Side chain swaps in a minibinder against ribosomal protein S24e

The target is the 30S ribosomal protein S24e from Halobacteria, a component of the small ribosomal subunit. The site combines a helical, arginine-rich patch with a long loop that mixes hydrophobic and acidic residues. Every structure and outcome here comes from a structural model, so treat them as plausible predictions that have not been measured.

Target sequence, which may be one domain of the protein: MTSDIKTDLTELTKNQKGVLKVLADADGETLTGPEVRERLREDYGIDLTMRGMNGVIRRNSNYPRHMVEIKLFEPREDNVDFRHAKHRLKPEYIDTVREQLQ

Starting minibinder, 83 residues: SFLEDLIAEARRRAAGLEDEDGPNGLSELDIEILQFHDRYFKKLVRRALRRGDRARARRIRRRFQRSMRRYVDQVLEEGAAAQ

Computed backbone of the complex, before any changes:
């Protein structure tokens, strides 16, 4: 559907490519930032900080934001700690990521 | 506002810190998270004020602003101390 706008994922940074690869490996499941970071370390040898994980979306980057869903969660009144955002690769882009980012 | 001041302070603290995927300091996602948190506690504050509970409104504001500052500190400290 939107293959025209974005299919050159090879220009992404190593960290951005790694995140997309992890999300494609998850086959449409949602993962928190820490879960993505753990899989990056385990499967691809990439150590990513919390700032780095949250920063894969850059204002003027080629990161394909339209391919990834990010969900935010309300804190609780009785527990004001932040809840980790959850990320998933939209199913329609899984094959594209797998093909381009071997 | 508190959120704007917090973001501006975070950017000053992170001056000189640069990595491949993030801006100096807070990323766009970090800002979205803080904005979401900010909107949420303001709803709670308004609810408390509608009930006339000013003490609760102050407590909510204080706790959430402290939590937002802790989030910023965590992001900046993890980035600076990475490995």
């Amino acid at each position: 559907m939107t293959s025209d706008i974005k299919t050159d994922l090879t220009e992404l940074t190593k960290n951005q490519k790694g995140v997309l690869k992890v999300l494609a490996d998850a086959d449409g499941e949602t993962l928190t930032g820490p879960e993505v970071r753990e899989r990056l370390r385990e499967d691809y040898g990439i150590d990513l900080t919390m700032r780095g994980m949250n920063g894969v979306i850059r204002r003027n980057s080629n990161y394909p934001r339209h391919m990834v869903e990010i969900k935010l969660f309300e804190p609780r009144e009785d527990n004001v700690d932040f809840r980790h955002a959850k990320h998933r690769l939209k199913p329609e882009y899984i094959d594209t990521v797998r093909e381009q980012l071997q | 506002s508190f959120l704007e001041d917090l973001i501006a302070e975070a950017r000053r603290r992170a001056a000189g810190l640069e990595d491949e995927d993030g801006p100096n300091g807070l990323s766009e996602l970090d800002i979205e998270i803080l904005q979401f948190h900010d909107r949420y506690f303001k709803k709670l504050v308004r609810r408390a004020l509608r009930r006339g509970d000013r003490a609760r409104a102050r407590r909510i504001r204080r706790r959430f602003q402290r939590s937002m500052r802790r989030y910023v500190d965590q992001v900046l400290e993890e980035g600076a101390a990475a490995q």

Each step makes one swap in the binder and is compared with the current lead, meaning the best design so far.

Step 1 is D21E, in the binder loop before helix 2. Asp21 hydrogen bonds to target Thr13 and Asn15, and through its backbone to Arg58. As long as D21E is included, the binder is predicted to track the current lead closely, so Asp21 stays. The longer glutamate keeps the Asn15 bond and rests against target Val56, but gives up the other bonds. Elsewhere, binder Glu28 lets go of target Arg59 while binder His37 gains a bond to the target backbone, and these changes may roughly cancel.

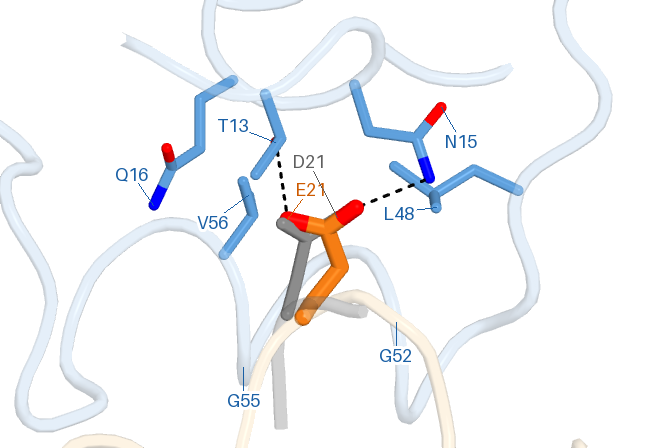
D21E, with the old side chain in gray, the new one in orange and target residues, including Thr13, Asn15 and Val56, in blue. Here and below, any dashes link polar atoms that lie close in one sampled model; the discussion ignores those that don't recur across predictions.

Step 2 is F36H, in helix 2, where Phe36 lies against Leu72, Phe73 and Glu74 of the target's long loop. All told, the F36H variant is expected to bind about as well, and the lead is unchanged. Histidine keeps the Leu72 contact and hydrogen bonds to the Phe73 backbone, which plausibly makes up for the smaller ring's reduced packing.

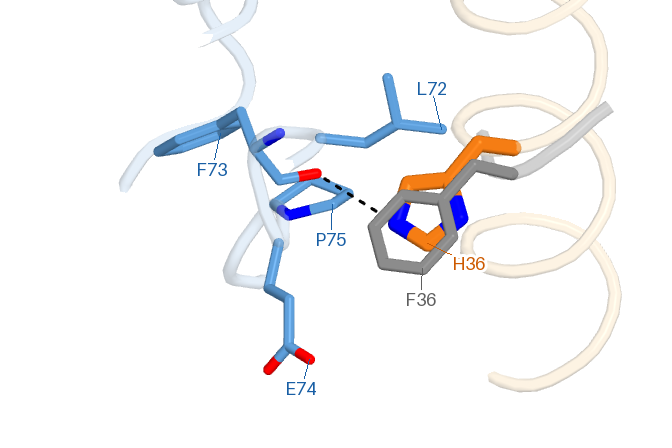
F36H beside target Leu72, Phe73, Glu74 and Pro75.

Step 3, F36Q, replaces the same phenylalanine with a flexible amide. Predicted binding under F36Q is impaired, and the model cannot place the binder reliably. Since histidine is tolerated, polarity alone is unlikely to be the trouble. This stretch of the target seems to prefer a flat ring.

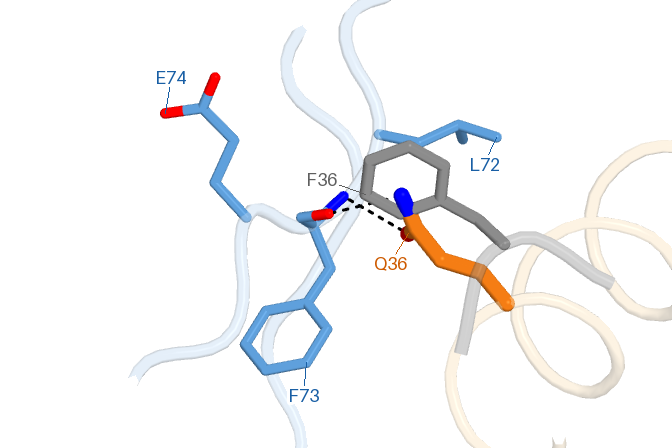
F36Q with target Leu72, Phe73 and Glu74.

Step 4 is Y71N, in helix 3. Tyr71 touches target Met50 and Phe82 and hydrogen bonds to Asn54. With Y71N included, the binder is expected to underperform the current lead. There is no dependable structure to inspect, but asparagine is probably too short to bridge the helical patch and the long loop as tyrosine does.

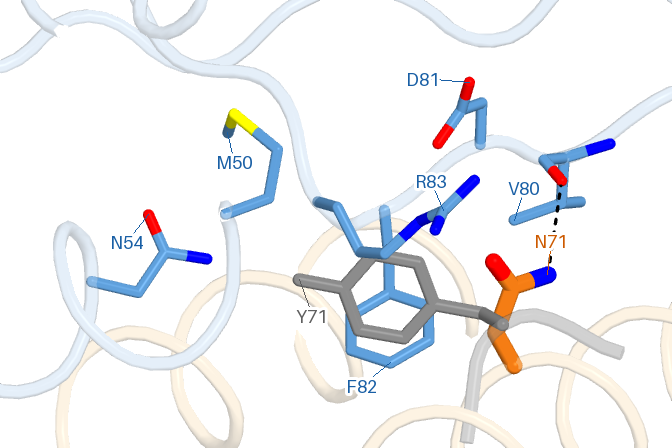
Y71N among target residues including Met50, Asn54 and Phe82.

Step 5 is L29E, near the start of helix 2, where Leu29 sits against target Asn54. The L29E variant is predicted to bind far more weakly, and its position on the target is uncertain. A carboxylate might look attractive near so many arginines, but partly burying one means stripping away its water, and that cost likely dominates here.

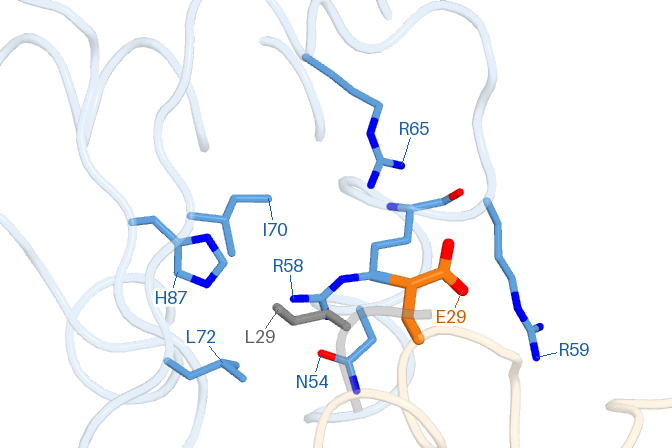
L29E with nearby target residues including Asn54, Arg58, Arg65 and Ile70.

Step 6 is E78W, toward the end of helix 3. Glu78 forms a salt bridge with target Arg37, and both touches Met50 and hydrogen bonds to its backbone. Modelled binding under E78W is impaired, with no well-defined complex. Tryptophan can neither pair with arginine by charge nor accept a backbone hydrogen bond as a carboxylate does, and its bulk apparently fails to compensate.

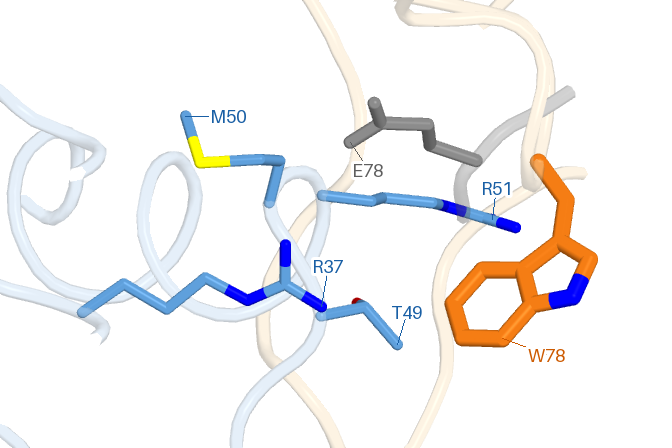
E78W near target Arg37, Thr49, Met50 and Arg51.

Step 7 is H37M, in helix 2, where His37 nestles against target Pro75 and Phe82. As long as H37M is present, the binder is predicted to fall behind the current lead. The model settles on no trustworthy arrangement, so the cause is a guess: methionine lacks both the rigid ring and the hydrogen bonding groups of histidine.

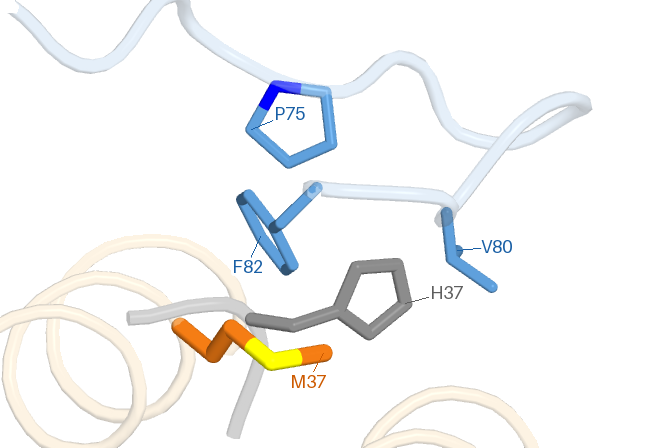
H37M with target Pro75, Val80 and Phe82.

Step 8 is S27P, just ahead of helix 2. Ser27 touches target Asn54 and hydrogen bonds to its backbone. All told, the S27P variant is predicted to bind more strongly, and it becomes the current lead. Proline gives up that bond but lies across target Arg51, Asn54 and Gly55. Broader packing, perhaps with a stiffer loop, seems to outweigh both the missing bond and the loss of binder Glu28's contacts with target Arg59.

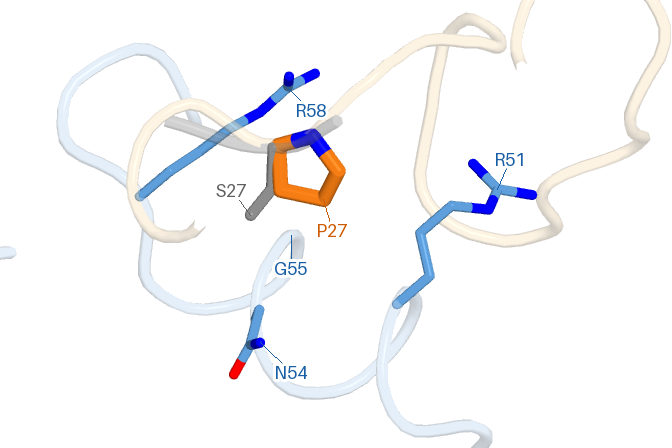
S27P beside target Arg51, Asn54, Gly55 and Arg58.

Step 9 adds I7L, in helix 1, where Ile7 has no consistent contact with the target. Computed binding under I7L is improved, so it joins S27P in the lead. Leu7 also stays off the target, but binder Leu29 now reaches target Ala85, and binder His37 reaches target Phe73 and Arg83, while helix 3 loses some packing. A small shift in how the helices sit together is possible, though no direct contact explains the gain.

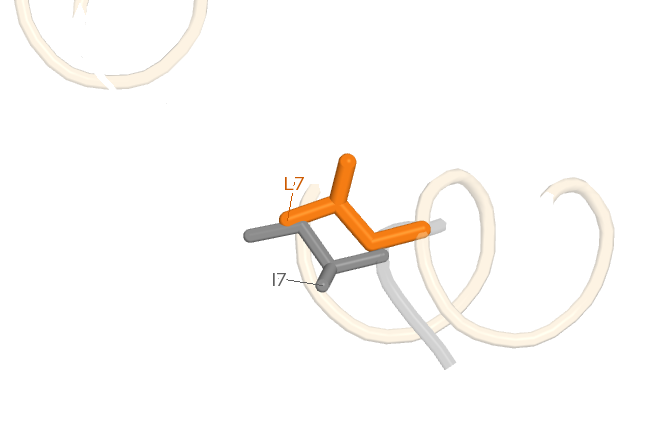
I7L, with no target residue close enough to be drawn.

Step 10 is G22E, in the binder loop, where Gly22 only grazes target Arg59. With G22E included, the binder is expected to trail the current lead by a wide margin. Glu22 does make a salt bridge with target Arg58 and a backbone hydrogen bond to target Arg51, but the contacts gained in step 9 disappear. Glycine allows backbone shapes that other residues resist, so the new pairing may come at the price of a strained loop.

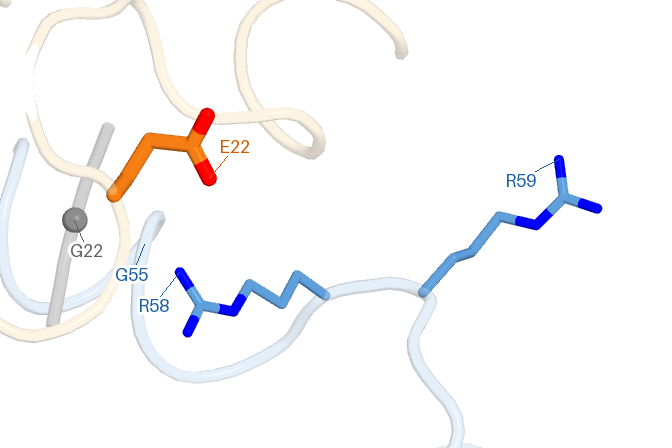
G22E near target Gly55, Arg58 and Arg59.

Step 11 is F41T, in helix 2, where Phe41 makes no lasting contact with the target. The F41T variant binds more strongly in the model, and the lead now carries S27P, I7L and F41T. Thr41 itself only brushes target Pro75 and Val80. Binder Leu44 gains packing on target Pro75, binder His37 bonds to the backbone of target Arg83, and binder Asp19 pairs with target Arg58, although some other contacts go. The smaller side chain may leave room for the target loop to settle.

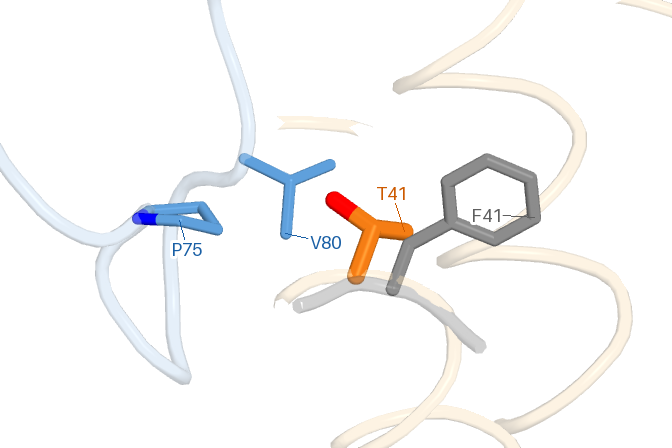
F41T with target Pro75 and Val80.

Step 12 is V75Y, in helix 3, where Val75 rests on target Met50 and Arg51. Predicted binding under V75Y is severely impaired. Tyrosine keeps both contacts and even hydrogen bonds to that arginine, yet binder Pro27 loses target Gly55, and the Asp19 and Leu44 contacts from step 11 vanish. The large ring probably nudges the binder out of a fit that valine permits.

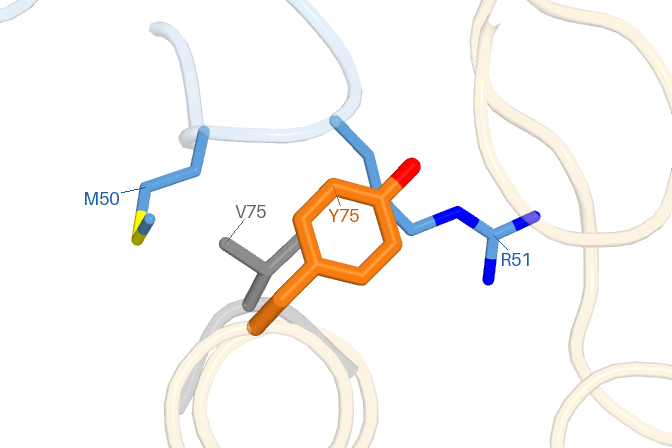
V75Y beside target Met50 and Arg51.

Step 13 is L44G, in helix 2, where Leu44 covers target Pro75 and Glu77. As long as L44G is included, the binder is predicted to fall far short of the current lead. Glycine holds no contact with the target, and binder Leu29 and Ile33 lose packing as well. The swap removes a hydrophobic surface and puts a poor helix former into a helix, and either could be responsible.

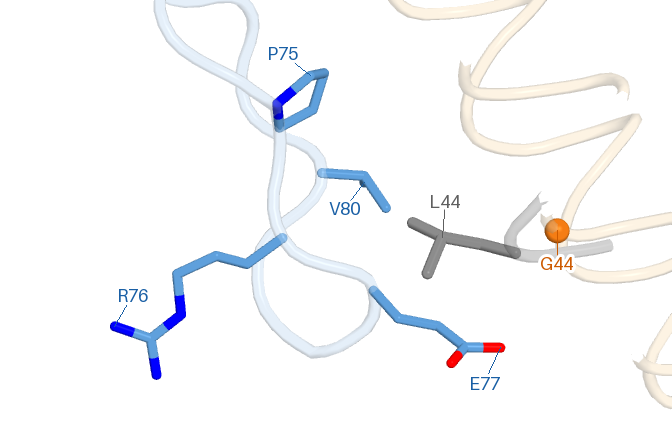
L44G with target Pro75, Arg76, Glu77 and Val80.

Step 14 is I60N, in helix 3, where Ile60 leans on target Val80. All told, the I60N variant is expected to bind much more weakly. Asparagine hydrogen bonds to target Glu77 instead. That looks like a poor trade, since water competes for such a bond, whereas isoleucine against valine keeps nonpolar surface covered.

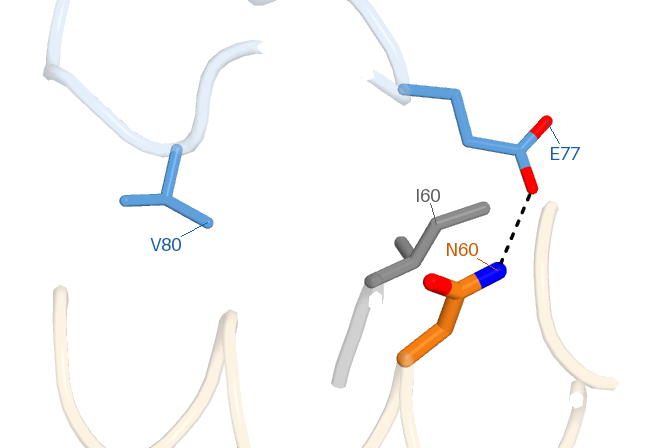
I60N near target Glu77 and Val80.

Step 15 is R47E, in helix 2, where Arg47 forms a salt bridge with target Glu77. Computed binding under R47E drops sharply. Glu47 finds no steady partner, and the binder's own Arg51 also loses its bridge to Glu77. Repulsion from this acidic part of the target loop is the likely reason.

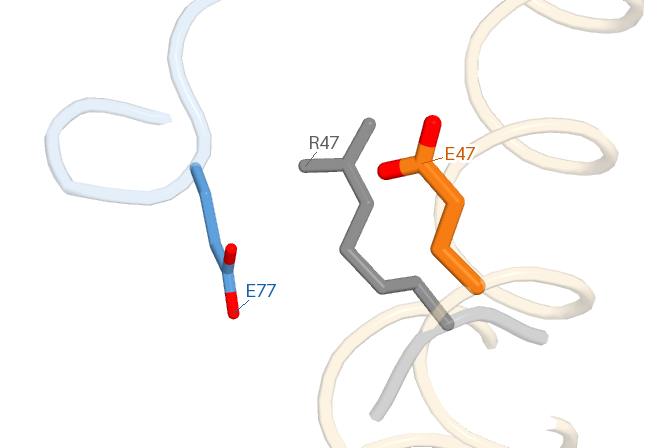
R47E with target Glu77.

Step 16 is N24D, in the binder loop, where Asn24 makes only glancing contact with target Arg51. With N24D present, the binder is predicted to underperform the current lead heavily. Asp24 has no stable target contact, and binder Asp19 loses its salt bridge to target Arg58. The contacts hardly explain so large a drop, though another negative charge might distort an already acidic loop.

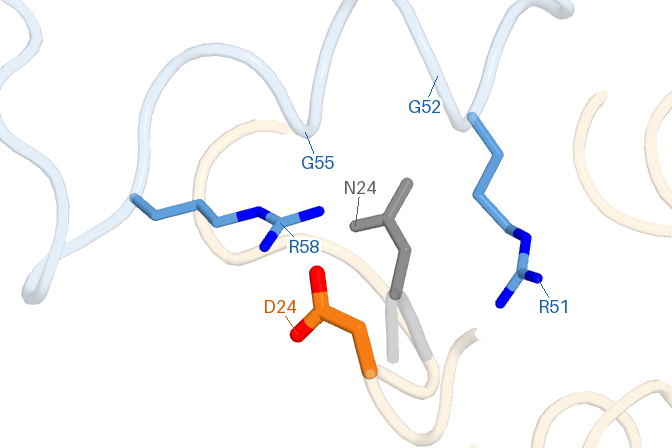
N24D near target Arg51, Gly52, Gly55 and Arg58.

Step 17 is L76H, in helix 3, where Leu76 just skims target Arg51. The L76H variant is modelled as binding far more weakly. His76 does not engage the target, and binder Asp19, Asp21 and Leu29 each lose contact with a target partner. Leucine may help hold the binder's own fold together, a job that a polar ring would do less well.

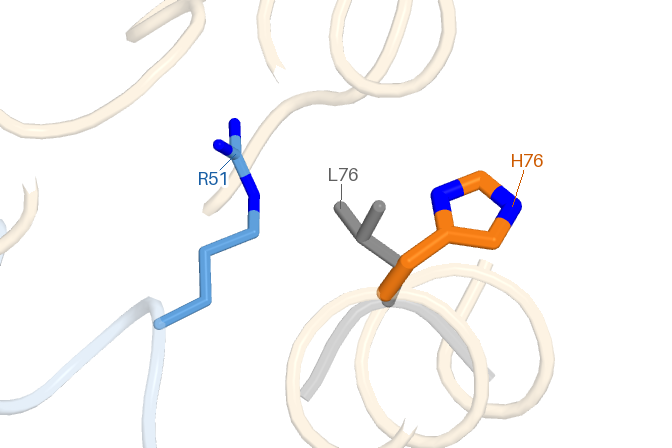
L76H with target Arg51.

Step 18 is L29Q. In the current lead, Leu29 of helix 2 packs against target Asn54 and Ile57. Predicted binding under L29Q is greatly impaired, and no reliable placement emerges. Neutral glutamine fares poorly just as glutamate does in step 5, so charge cannot be the whole story. The position most likely needs a hydrophobic side chain.

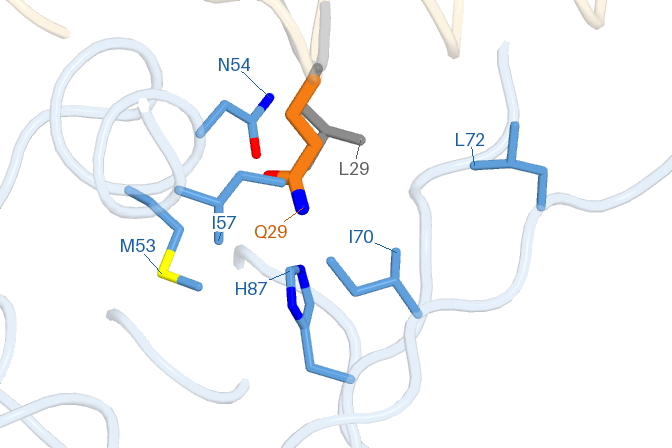
L29Q laid onto the earlier design's pose, with target residues including Asn54, Ile57, Ile70 and Leu72.

The best design overall carries I7L, S27P and F41T. Its interface is modelled with confidence, and it is predicted to bind far better than the starting design.

Its sequence is: SFLEDLLAEARRRAAGLEDEDGPNGLPELDIEILQFHDRYTKKLVRRALRRGDRARARRIRRRFQRSMRRYVDQVLEEGAAAQ

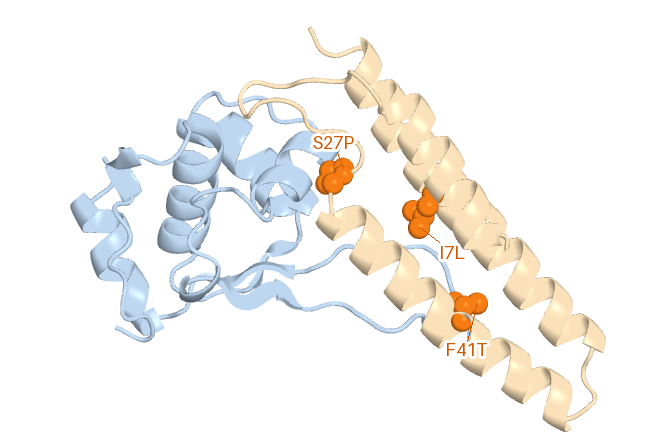
The whole final complex, with the target in pale blue, the binder in pale orange and the side chains that differ from the start as orange spheres.

So what does this target want? Along its long loop, the predictions favor rings and hydrophobic side chains. Binder Phe36, His37, Tyr40 and Leu44 cover the stretch from target Leu72 to Glu77, binder Ile60 meets target Val80, and binder Tyr71 spans target Met50, Asn54 and Phe82. Position 36 accepts histidine as its ring, and position 41 does better with threonine than phenylalanine. Binder Ile33, Leu34 and Met68 also surround target Phe82, though no swap tests them.

At the helical patch, the predictions favor proline at binder position 27, leucine at 29 and a compact valine at 75. They also favor matched charges at the edges, with binder Arg47 facing target Glu77 and binder Glu78 facing target Arg37. Binder residues with little or no target contact appear to matter too, namely Leu7, Gly22, Asn24 and Leu76.

The predictions argue against polar replacements at binder positions 29, 60 and 76, loss of the rings at 36, 37 and 71, glycine at 44, large aromatics at 75 and 78, and new acids at 22, 24 and 47. In these models, an added hydrogen bond or salt bridge does not make up for disturbing the fit around it.